Antibody Fv design against a DUF2187 domain-containing protein

The target is a DUF2187 domain-containing protein from Bacillales, and the sequence used here may be just one domain of it. The site combines a loop, which carries a tyrosine and a histidine, with neighbouring strands that mix hydrophobic and charged side chains.

Target sequence: MLVKAKDFKAGMIIELEMMASYHASKNKVTKVVEIEEDVFYSEGDKEVMVDFIDYETKKGGVIILNPLQDYILVNG

Starting Fv, heavy and light variable domains: VH: QVQLKQSGPGLVAPSQSLSITCTVSGFSLSSLTVSWVRQPPGKGLEWLGVIQTDGTRYYNSALKSRLTISKDNSKSQVFLKMNSLQSEDTARYYCASAEGDDTELAYWGQGTSVTVSA VL: DVLMTQSPLSLPVSLGDQASISCRSSQSLVDSDGYTDLEWYLQKPGQSPKLLIYKASNRASGVPNRFSGSGSGTDFTLKISRVEAEDLGVYYCFQYFTFNPTFGGGTKLEIK

Computed backbone of the complex, before any changes:
């Protein structure tokens, strides 16, 4: 099931395509993350701030996404 | 070789905004990951955030609400903006870039000294 | 957050001594590719930091072979076989394994 970043809610489990770490762009992997807070979105915003936790490691992060981009909702 | 040159204000009033520009030469910005790091006077280094080659950004969790990192590949420029500055934000601010896929902070700008005072 | 603990905070040496600087992470820094996401930097007085070691043990370009990095998992060491005056300054370790990368607190290498 697909969900747009603007519609992310706390507790959703999302597949993100991310670098394995912060290093250079070559090694993207699919990471499963839990959304920590509801995304705040106002119509016309070009980006949303997403608080997430890596499902495997339980380490949190903050990523900036396009609000209209679709993502795979794992637990929906 | 990648070169990073920084510009921006040195003195900022409390609760105002900081803007710093990092200009990249010697390599295409569209192929570089660029990070921002700061260092308060006499203290250690603190990572602020990163913008990756595809424009994906990650921010320091403690500063996320005040921080914006952006870039313009056509101008070879990366931008740091911070809002609501306080005295604790007094620091030297650096941009730094990866070298290939093996390093994260291989090349550093000269730093921009920012003082927040009334 | 991953805590990076450096020791000692200050390391007084005589020129020509061997120096050893420790960095410990609160979790393993080995990424999905099998590399260790740890770098070492030297910041000389009045200068920007300079990369010395990447992926825990690889010397960056132009770094003398008297510098060596080692370590496994959570314990890392930077060694300088014979300290020279140009080696004085503050050494930082840095992890970029997590989405909130962190530096160690620094180790100042200074003359006894």
């Amino acid at each position: 099931m697909l969900v747009k970043a603007k519609d992310f809610k706390a507790g959703m489990i999302i597949e993100l395509e991310m670098m394995a770490s912060y290093h250079a762009s070559k090694n993207k992997v699919t990471k499963v993350v839990e959304i920590e807070e509801d995304v705040f979105y106002s119509e016309g915003d070009k980006e949303v701030m997403v608080d997430f936790i890596d499902y495997e490691t339980k380490k949190g992060g903050v990523i900036i996404l396009n609000p209209l981009q679709d993502y795979i909702l794992v637990n929906g | 070789q990648v070169q990073l040159k920084q510009s921006g204000p040195g003195l900022v009033a409390p609760s105002q905004s900081l803007s710093i520009t990092c200009t990249v030469s010697g390599f295409s910005l569209s192929s570089l990951t660029v990070s921002w790091v700061r260092q308060p006077p006499g203290k250690g280094l603190e990572w602020l955030g990163v913008i990756q080659t595809d424009g994906t950004r990650y921010y320091n969790s403690a500063l996320k609400s005040r921080l914006t990192i952006s870039k313009d590949n056509s101008k070879s420029q990366v931008f740091l903006k911070m809002n609501s500055l306080q005295s604790e934000d007094t620091a030297r601010y650096y941009c730094a870039s990866a070298e290939g896929d093996d390093t994260e902070l291989a090349y550093w700008g000269q730093g921009t000294s920012v003082t927040v005072s009334a | 957050d991953v805590l990076m603990t450096q020791s000692p905070l200050s390391l007084p040496v005589s020129l020509g001594d061997q120096a050893s600087i420790s960095c410990r992470s609160s979790q393993s820094l080995v990424d999905s590719d099998g590399y260790t996401d740890l770098e070492w930097y030297l910041q000389k007085p009045g200068q920007s930091p300079k990369l010395l070691i990447y992926k825990a043990s690889n010397r960056a370009s132009g770094v003398p072979n008297r510098f060596s990095g080692s370590g496994s998992g959570t314990d890392f060491t930077l060694k300088i076989s014979r300290v020279e005056a140009e080696d004085l300054g503050v050494y930082y370790c840095f992890q970029y394994f997590t989405f909130n990368p962190t530096f160690g607190g620094g180790t100042k290498l200074e003359i006894k």

None of these binders has been made or assayed, so every structure and binding effect is a computed prediction. Residues are numbered sequentially along each chain, without an antibody numbering scheme.

In the starting model, heavy CDR-H2 runs alongside target V62 to I64, making backbone hydrogen bonds. Heavy W47, V50 and Y58 and light F99 and P101 surround target Y22, while CDR-H3 reaches target H23 to K26. Each design is built on and compared with the baseline, the best design so far, and its substitutions are dropped unless it becomes the new baseline.

1. Heavy D54->Y is predicted to weaken binding. In the baseline, this CDR-H2 aspartate forms a salt bridge with target K28. Tyrosine is bulkier and cannot supply the charge, which probably matters, although the variant has no reliable pose in which to check.

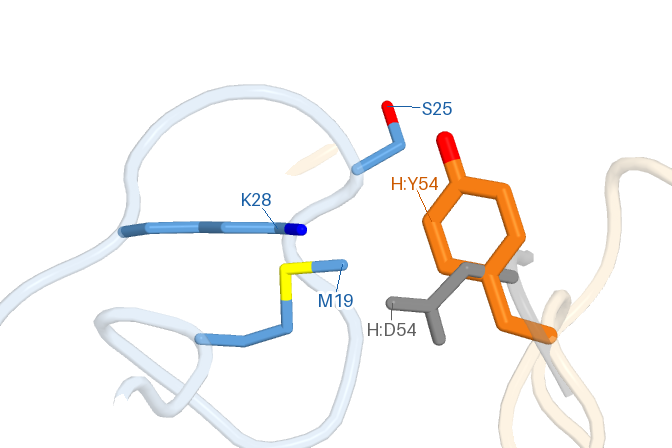
Heavy D54->Y near target M19, S25 and K28, with the old side chain in gray, the new one in orange and target residues in blue. These views use one predicted model apiece and draw its polar contacts as dashes; the text follows the consensus of the predictions, so the two can differ.

2. Heavy Q52->F + heavy Y58->L is predicted to bind much more weakly. Both sit in CDR-H2, where Q52 rests against target M19 and the Y58 ring contacts target M18, Y22, F52 and I63. Leucine may be too small to cover that patch, and phenylalanine may crowd the space beside M19. With both changed and the pose uncertain, their effects cannot be separated.

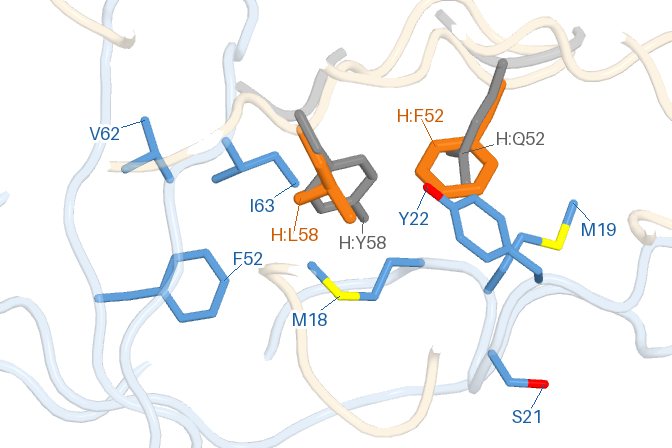
Heavy Q52->F and Y58->L among target M18, M19, Y22, F52 and I63.

3. With heavy R57->D + heavy Y58->N, predicted affinity decreases sharply. R57 pairs with target E47 and lies against target I64, sharing a backbone hydrogen bond with it. The variant cannot be placed with confidence, but aspartate would bring like charges together, and asparagine would leave a small polar group on the hydrophobic patch that Y58 covers.

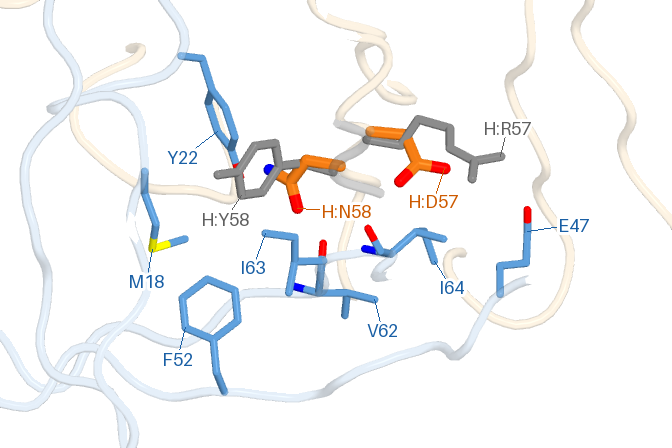
Heavy R57->D and Y58->N laid onto the earlier pose, beside target Y22, E47, F52, I63 and I64.

4. Heavy Q52->V + heavy D101->F + light N100->I is predicted to destabilize the complex greatly. Three polar residues become hydrophobic: heavy Q52 beside target M19, heavy D101 in CDR-H3, which forms a salt bridge with target K26, and light N100 in CDR-L3, which has a backbone hydrogen bond with target Y22. Losing the charge pair could contribute, but no dependable pose emerges to single out a cause.

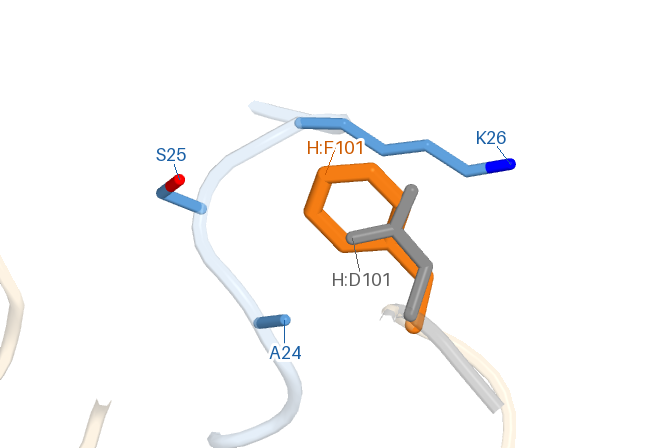
Heavy D101->F laid onto the earlier pose, near target A24, S25 and K26.

5. Heavy D54->G is predicted to weaken binding substantially. Glycine removes the side chain that pairs with target K28 and may loosen the loop, and the binding mode becomes uncertain. Since both a large and a tiny neutral residue fare poorly here, the missing carboxylate is the likely common factor.

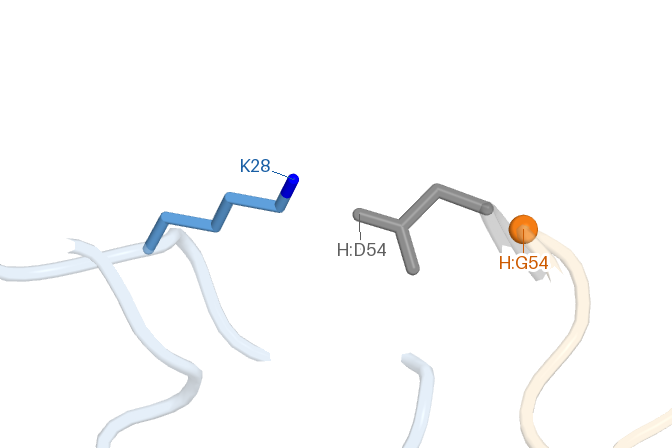
Heavy D54->G opposite target K28.

6. For heavy Y59->K + light S32->Y + light D37->E, predicted affinity decreases. Heavy Y59 covers target M49, V62 and I64 and hydrogen-bonds to V62 through the backbone. In CDR-L1, S32 only grazes target V29, and D37 has no lasting contact. A lysine against hydrophobic strand residues is the obvious suspect, though the pose is unresolved and the light substitutions could share the cost.

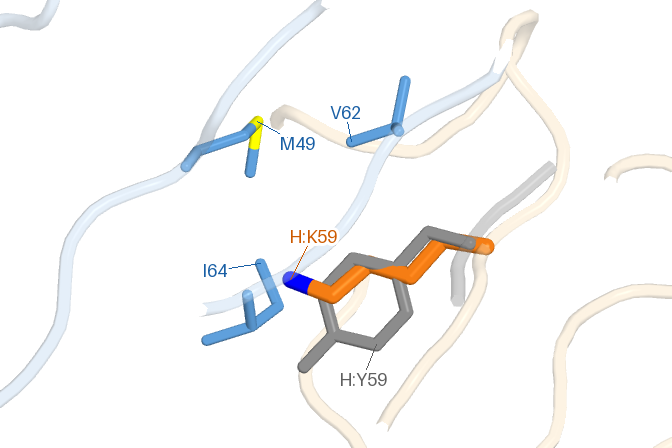
Heavy Y59->K laid onto the earlier pose, against target M49, V62 and I64.

7. Light F97->W is predicted to bind much more tightly. The CDR-L3 phenylalanine has no consistent contact with the target, whereas tryptophan lies against target K59 and makes a hydrogen bond with it involving the backbone. A broad indole ring is a good partner for the long aliphatic stem of lysine. Light D31 also gains a salt bridge to K59, light F99 now touches it, and heavy T53 hydrogen-bonds to the backbone of target S25. Some packing is lost, including heavy Y59 on target M49, but gathering residues around K59 seems to outweigh that. This becomes the baseline.

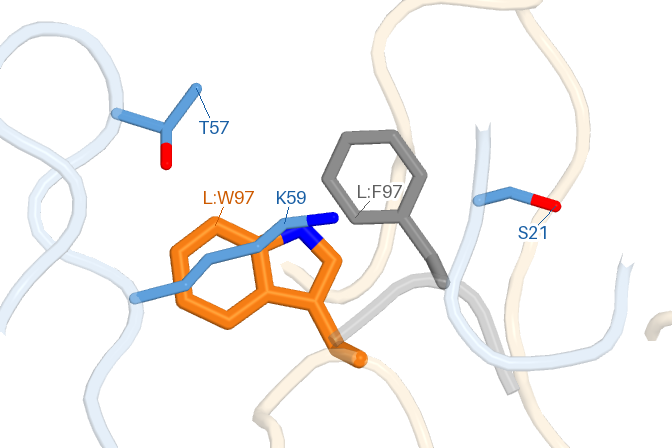
Light F97->W with target S21, T57 and K59.

8. Light F99->E is predicted to destabilize the complex severely. The baseline phenylalanine, in CDR-L3, nestles among target M18, Y22, F52, K59 and G60, with a main-chain hydrogen bond to G60. Glutamate gives no trustworthy pose. Despite the nearby lysine, this surface is largely hydrophobic, and burying a carboxylate in place of a ring is probably costly.

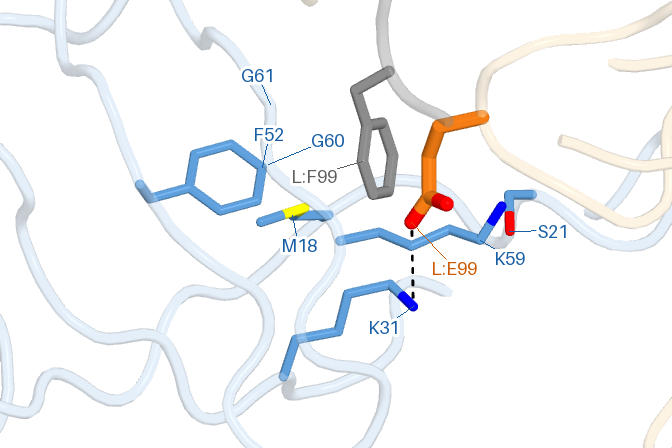
Light F99->E among target M18, F52, K59 and G60.

9. Heavy D54->N + light F99->T + light P101->F lowers predicted affinity by a wide margin. Asparagine neutralizes the partner of target K28, threonine strips the ring from light position 99, and phenylalanine replaces a compact proline that sits against target Y22. Any of these could be responsible, and the modelled complex is too uncertain to say which.

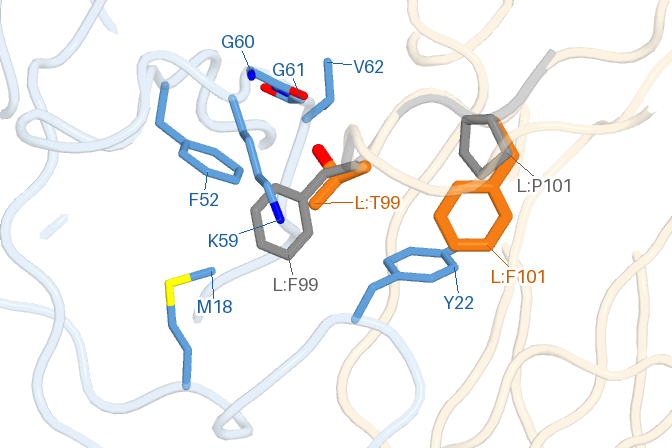
Light F99->T and P101->F laid onto the earlier pose, near target M18, Y22, F52 and G60.

10. Heavy Q52->E is predicted to bind more weakly. In the current baseline, the glutamine touches target M19 and hydrogen-bonds to the backbone of target Y22. Glutamate keeps the packing but loses the bond, as expected if the amide donates to a backbone carbonyl. The hydrogen bonds from heavy T53 and D101 to target S25 also disappear, suggesting that Q52 helps hold this whole loop in place.

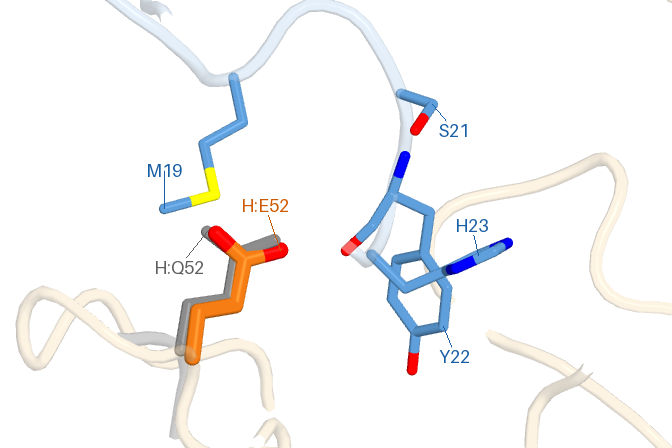
Heavy Q52->E beside target M19, S21, Y22 and H23.

11. Heavy R57->F is predicted to weaken binding markedly. The salt bridge to target E47 is lost and the pose shifts. Position 57 now makes its backbone hydrogen bond and its packing contact with target V62 instead of I64. Heavy Y59 gives up its bond to V62 and moves onto target G60 and G61, while heavy Y58 leaves target I63. CDR-H2 has slid along the strand, which suggests that the arginine helps set the register.

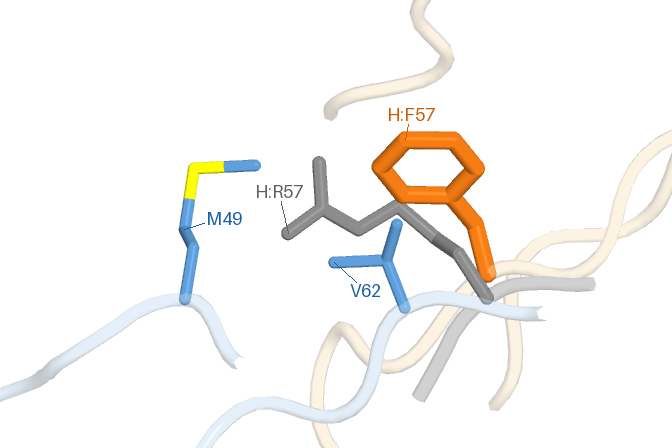
Heavy R57->F near target M49 and V62, with the old binder laid onto the new pose.

12. Heavy R57->L + light D31->E brings a decrease in predicted affinity. Leucine retains both the backbone bond and the packing with target I64, so the register can survive without arginine, but the pairing with target E47 is gone. Light E31 still forms the salt bridge to target K59. The lost E47 interaction is therefore the likelier cause, although the longer acid is not tested alone.

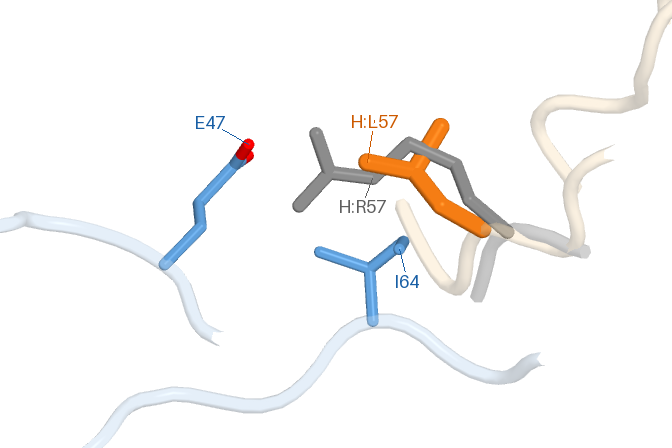
Heavy R57->L with target E47 and I64.

13. Heavy G100->E + light F99->Y + light N100->R is predicted to strengthen binding. Light Y99 keeps the phenylalanine's contacts with target M18, Y22, F52, K59 and G60. Light R100 lies against target G61, where the asparagine only brushed G60. In CDR-H3, heavy G100 scarcely reaches target H23, and E100 makes no persistent contact. Preserving the ring while extending its neighbour along the strand is a plausible explanation, but no substitution is isolated. All three pass into the new baseline.

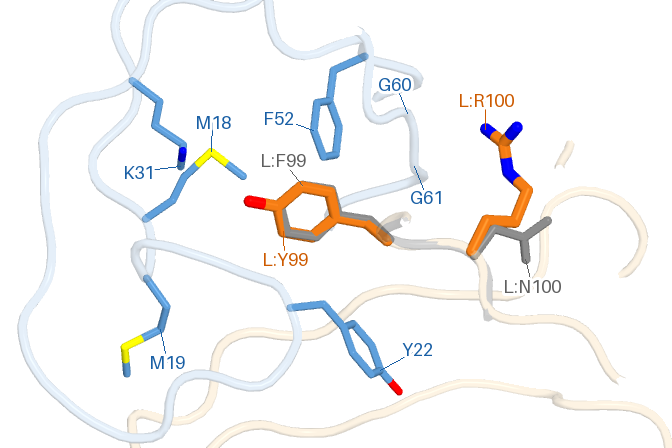
Light F99->Y and N100->R near target M18, Y22, F52, G60 and G61.

14. Light D31->Q is predicted to bind far more weakly. The CDR-L1 salt bridge to target K59 becomes a neutral hydrogen bond. Light Y99 also rearranges, losing its backbone bond with target G60 and gaining bonds to target Y22 and D54. The hydrogen bonds from heavy W47 to target Y22 and from heavy D101 to target S25 vanish too. The charge at light 31 thus appears to steady more than its own contact.

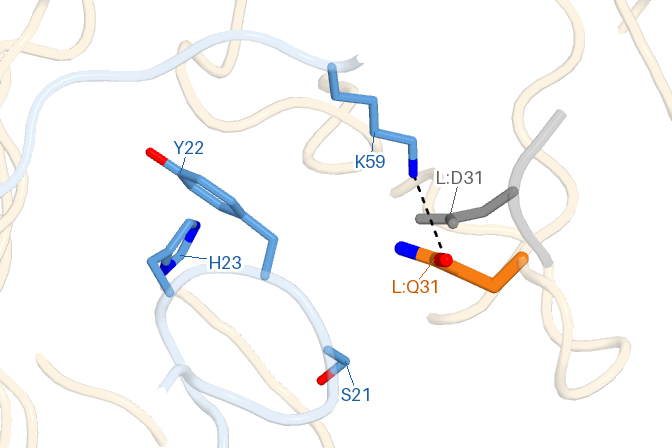
Light D31->Q with target S21, Y22, H23 and K59.

15. With light D33->V + light D37->Y + light Y96->W, predicted affinity falls steeply. The two CDR-L1 aspartates make only marginal contact with target H23, and their replacements hold none. In CDR-L3, W96 packs against target Y22 and H23 just as tyrosine does. These direct contacts hardly explain the result. The cost may be indirect, since light D31 loses its salt bridge to target K59, heavy D101 its bond to target S25, and heavy E104 its packing on target Y22.

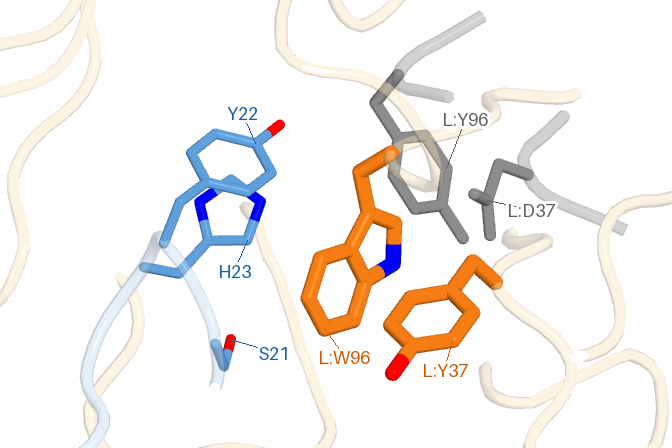
Light Y96->W and D37->Y near target S21, Y22 and H23.

16. Heavy Y59->R + light Y96->N + light Y99->I is predicted to be strongly destabilizing for the complex. Three rings go at once: heavy Y59 from target I64, light Y96 from target Y22 and H23, and light Y99 from the patch around target M18 and F52. No convincing pose is found. Lost aromatic packing is a reasonable explanation, but it cannot be assigned to one position.

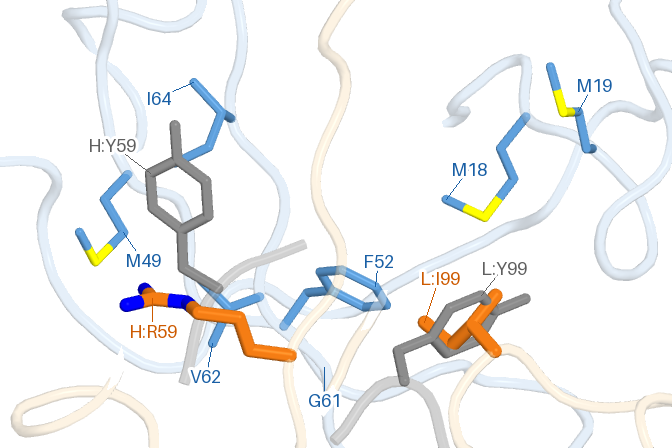
Light Y99->I and heavy Y59->R among target M18, M49, F52, V62 and I64.

17. Heavy D101->W + light W97->E + light T98->W is predicted to weaken binding considerably. Heavy W101 trades a hydrogen bond with target S25 for packing on target K26. Light E97 forms a salt bridge with target K59 but lies close to the like-charged target D54. Light W98 presses on target M19, A20 and S21, where threonine made only glancing contact with Y22, K59 and G60. The pose shifts, and heavy W47 and V50 lose target Y22. The new contacts apparently cannot pay for disturbing that central site.

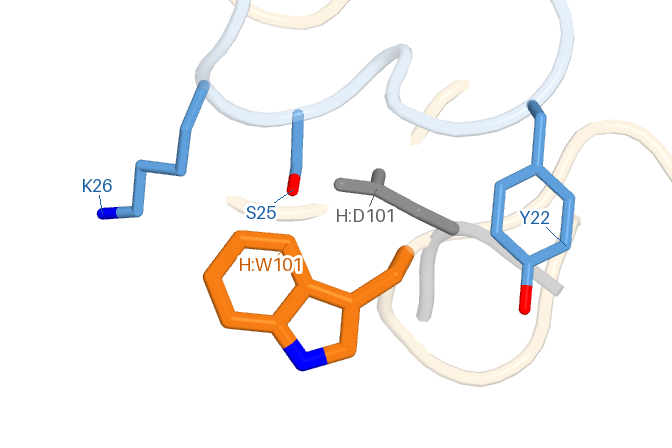
Heavy D101->W near target Y22, S25 and K26, with the old binder laid onto the new pose.

18. Heavy T56->Q + light T98->D increases predicted affinity. In CDR-H2, glutamine keeps threonine's packing on target I63 and is long enough to add a hydrogen bond to the backbone of target I64. Light D98 turns a fleeting contact into packing against target K59, where a negative charge should be welcome, although no salt bridge is seen. Either or both may account for the gain, and both are kept.

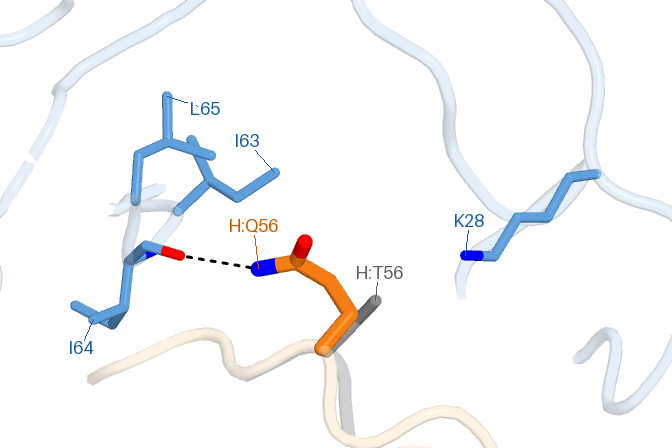
Heavy T56->Q beside target K28, I63, I64 and L65.

Design 18 is the best overall. It carries heavy T56->Q + heavy G100->E + light F97->W + light T98->D + light F99->Y + light N100->R, and is predicted to bind much more tightly than the starting Fv. Its interface is modelled with confidence, and in it light R100 also forms a salt bridge with target E36.

Final Fv: VH: QVQLKQSGPGLVAPSQSLSITCTVSGFSLSSLTVSWVRQPPGKGLEWLGVIQTDGQRYYNSALKSRLTISKDNSKSQVFLKMNSLQSEDTARYYCASAEEDDTELAYWGQGTSVTVSA VL: DVLMTQSPLSLPVSLGDQASISCRSSQSLVDSDGYTDLEWYLQKPGQSPKLLIYKASNRASGVPNRFSGSGSGTDFTLKISRVEAEDLGVYYCFQYWDYRPTFGGGTKLEIK

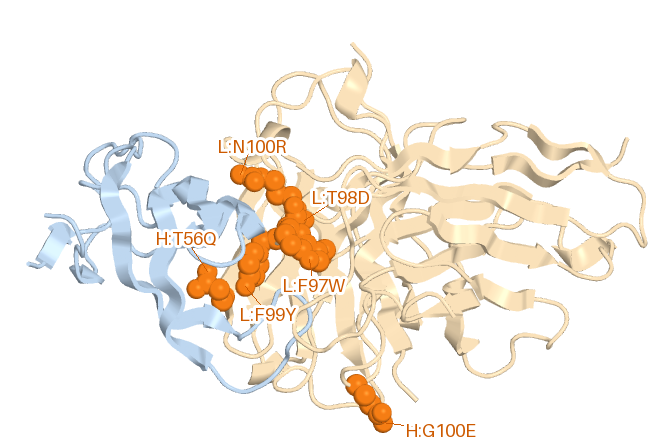
The whole final complex, with the target in pale blue, the binder in pale orange and the side chains that differ from the start as orange spheres.

The predictions favor a binder that encloses target Y22 and covers the adjoining M18 and F52 with rings. Heavy W47, V50 and Y58 and light Y96 and P101 line this region, together with phenylalanine or tyrosine at light 99. Around target K59, they favor tryptophan at light 97, the clearest single gain, and an acid at light 31.

Along target V62 to I64, the preferred designs keep the CDR-H2 backbone pairing and heavy Y59, with arginine at heavy 57 facing target E47. They also keep aspartate at heavy 54 for target K28 and glutamine at heavy 52 for the Y22 backbone. Heavy Q56, light D98 and light R100 fit well, but are supported only in combination, and heavy E100 has no evident role at the interface.

The predictions argue against neutralizing the charge partners of target K28, E47 and K59, replacing the central rings with small or charged side chains, and adding bulk that shifts the pose. Keeping the existing anchors in place appears to matter more than making new contacts.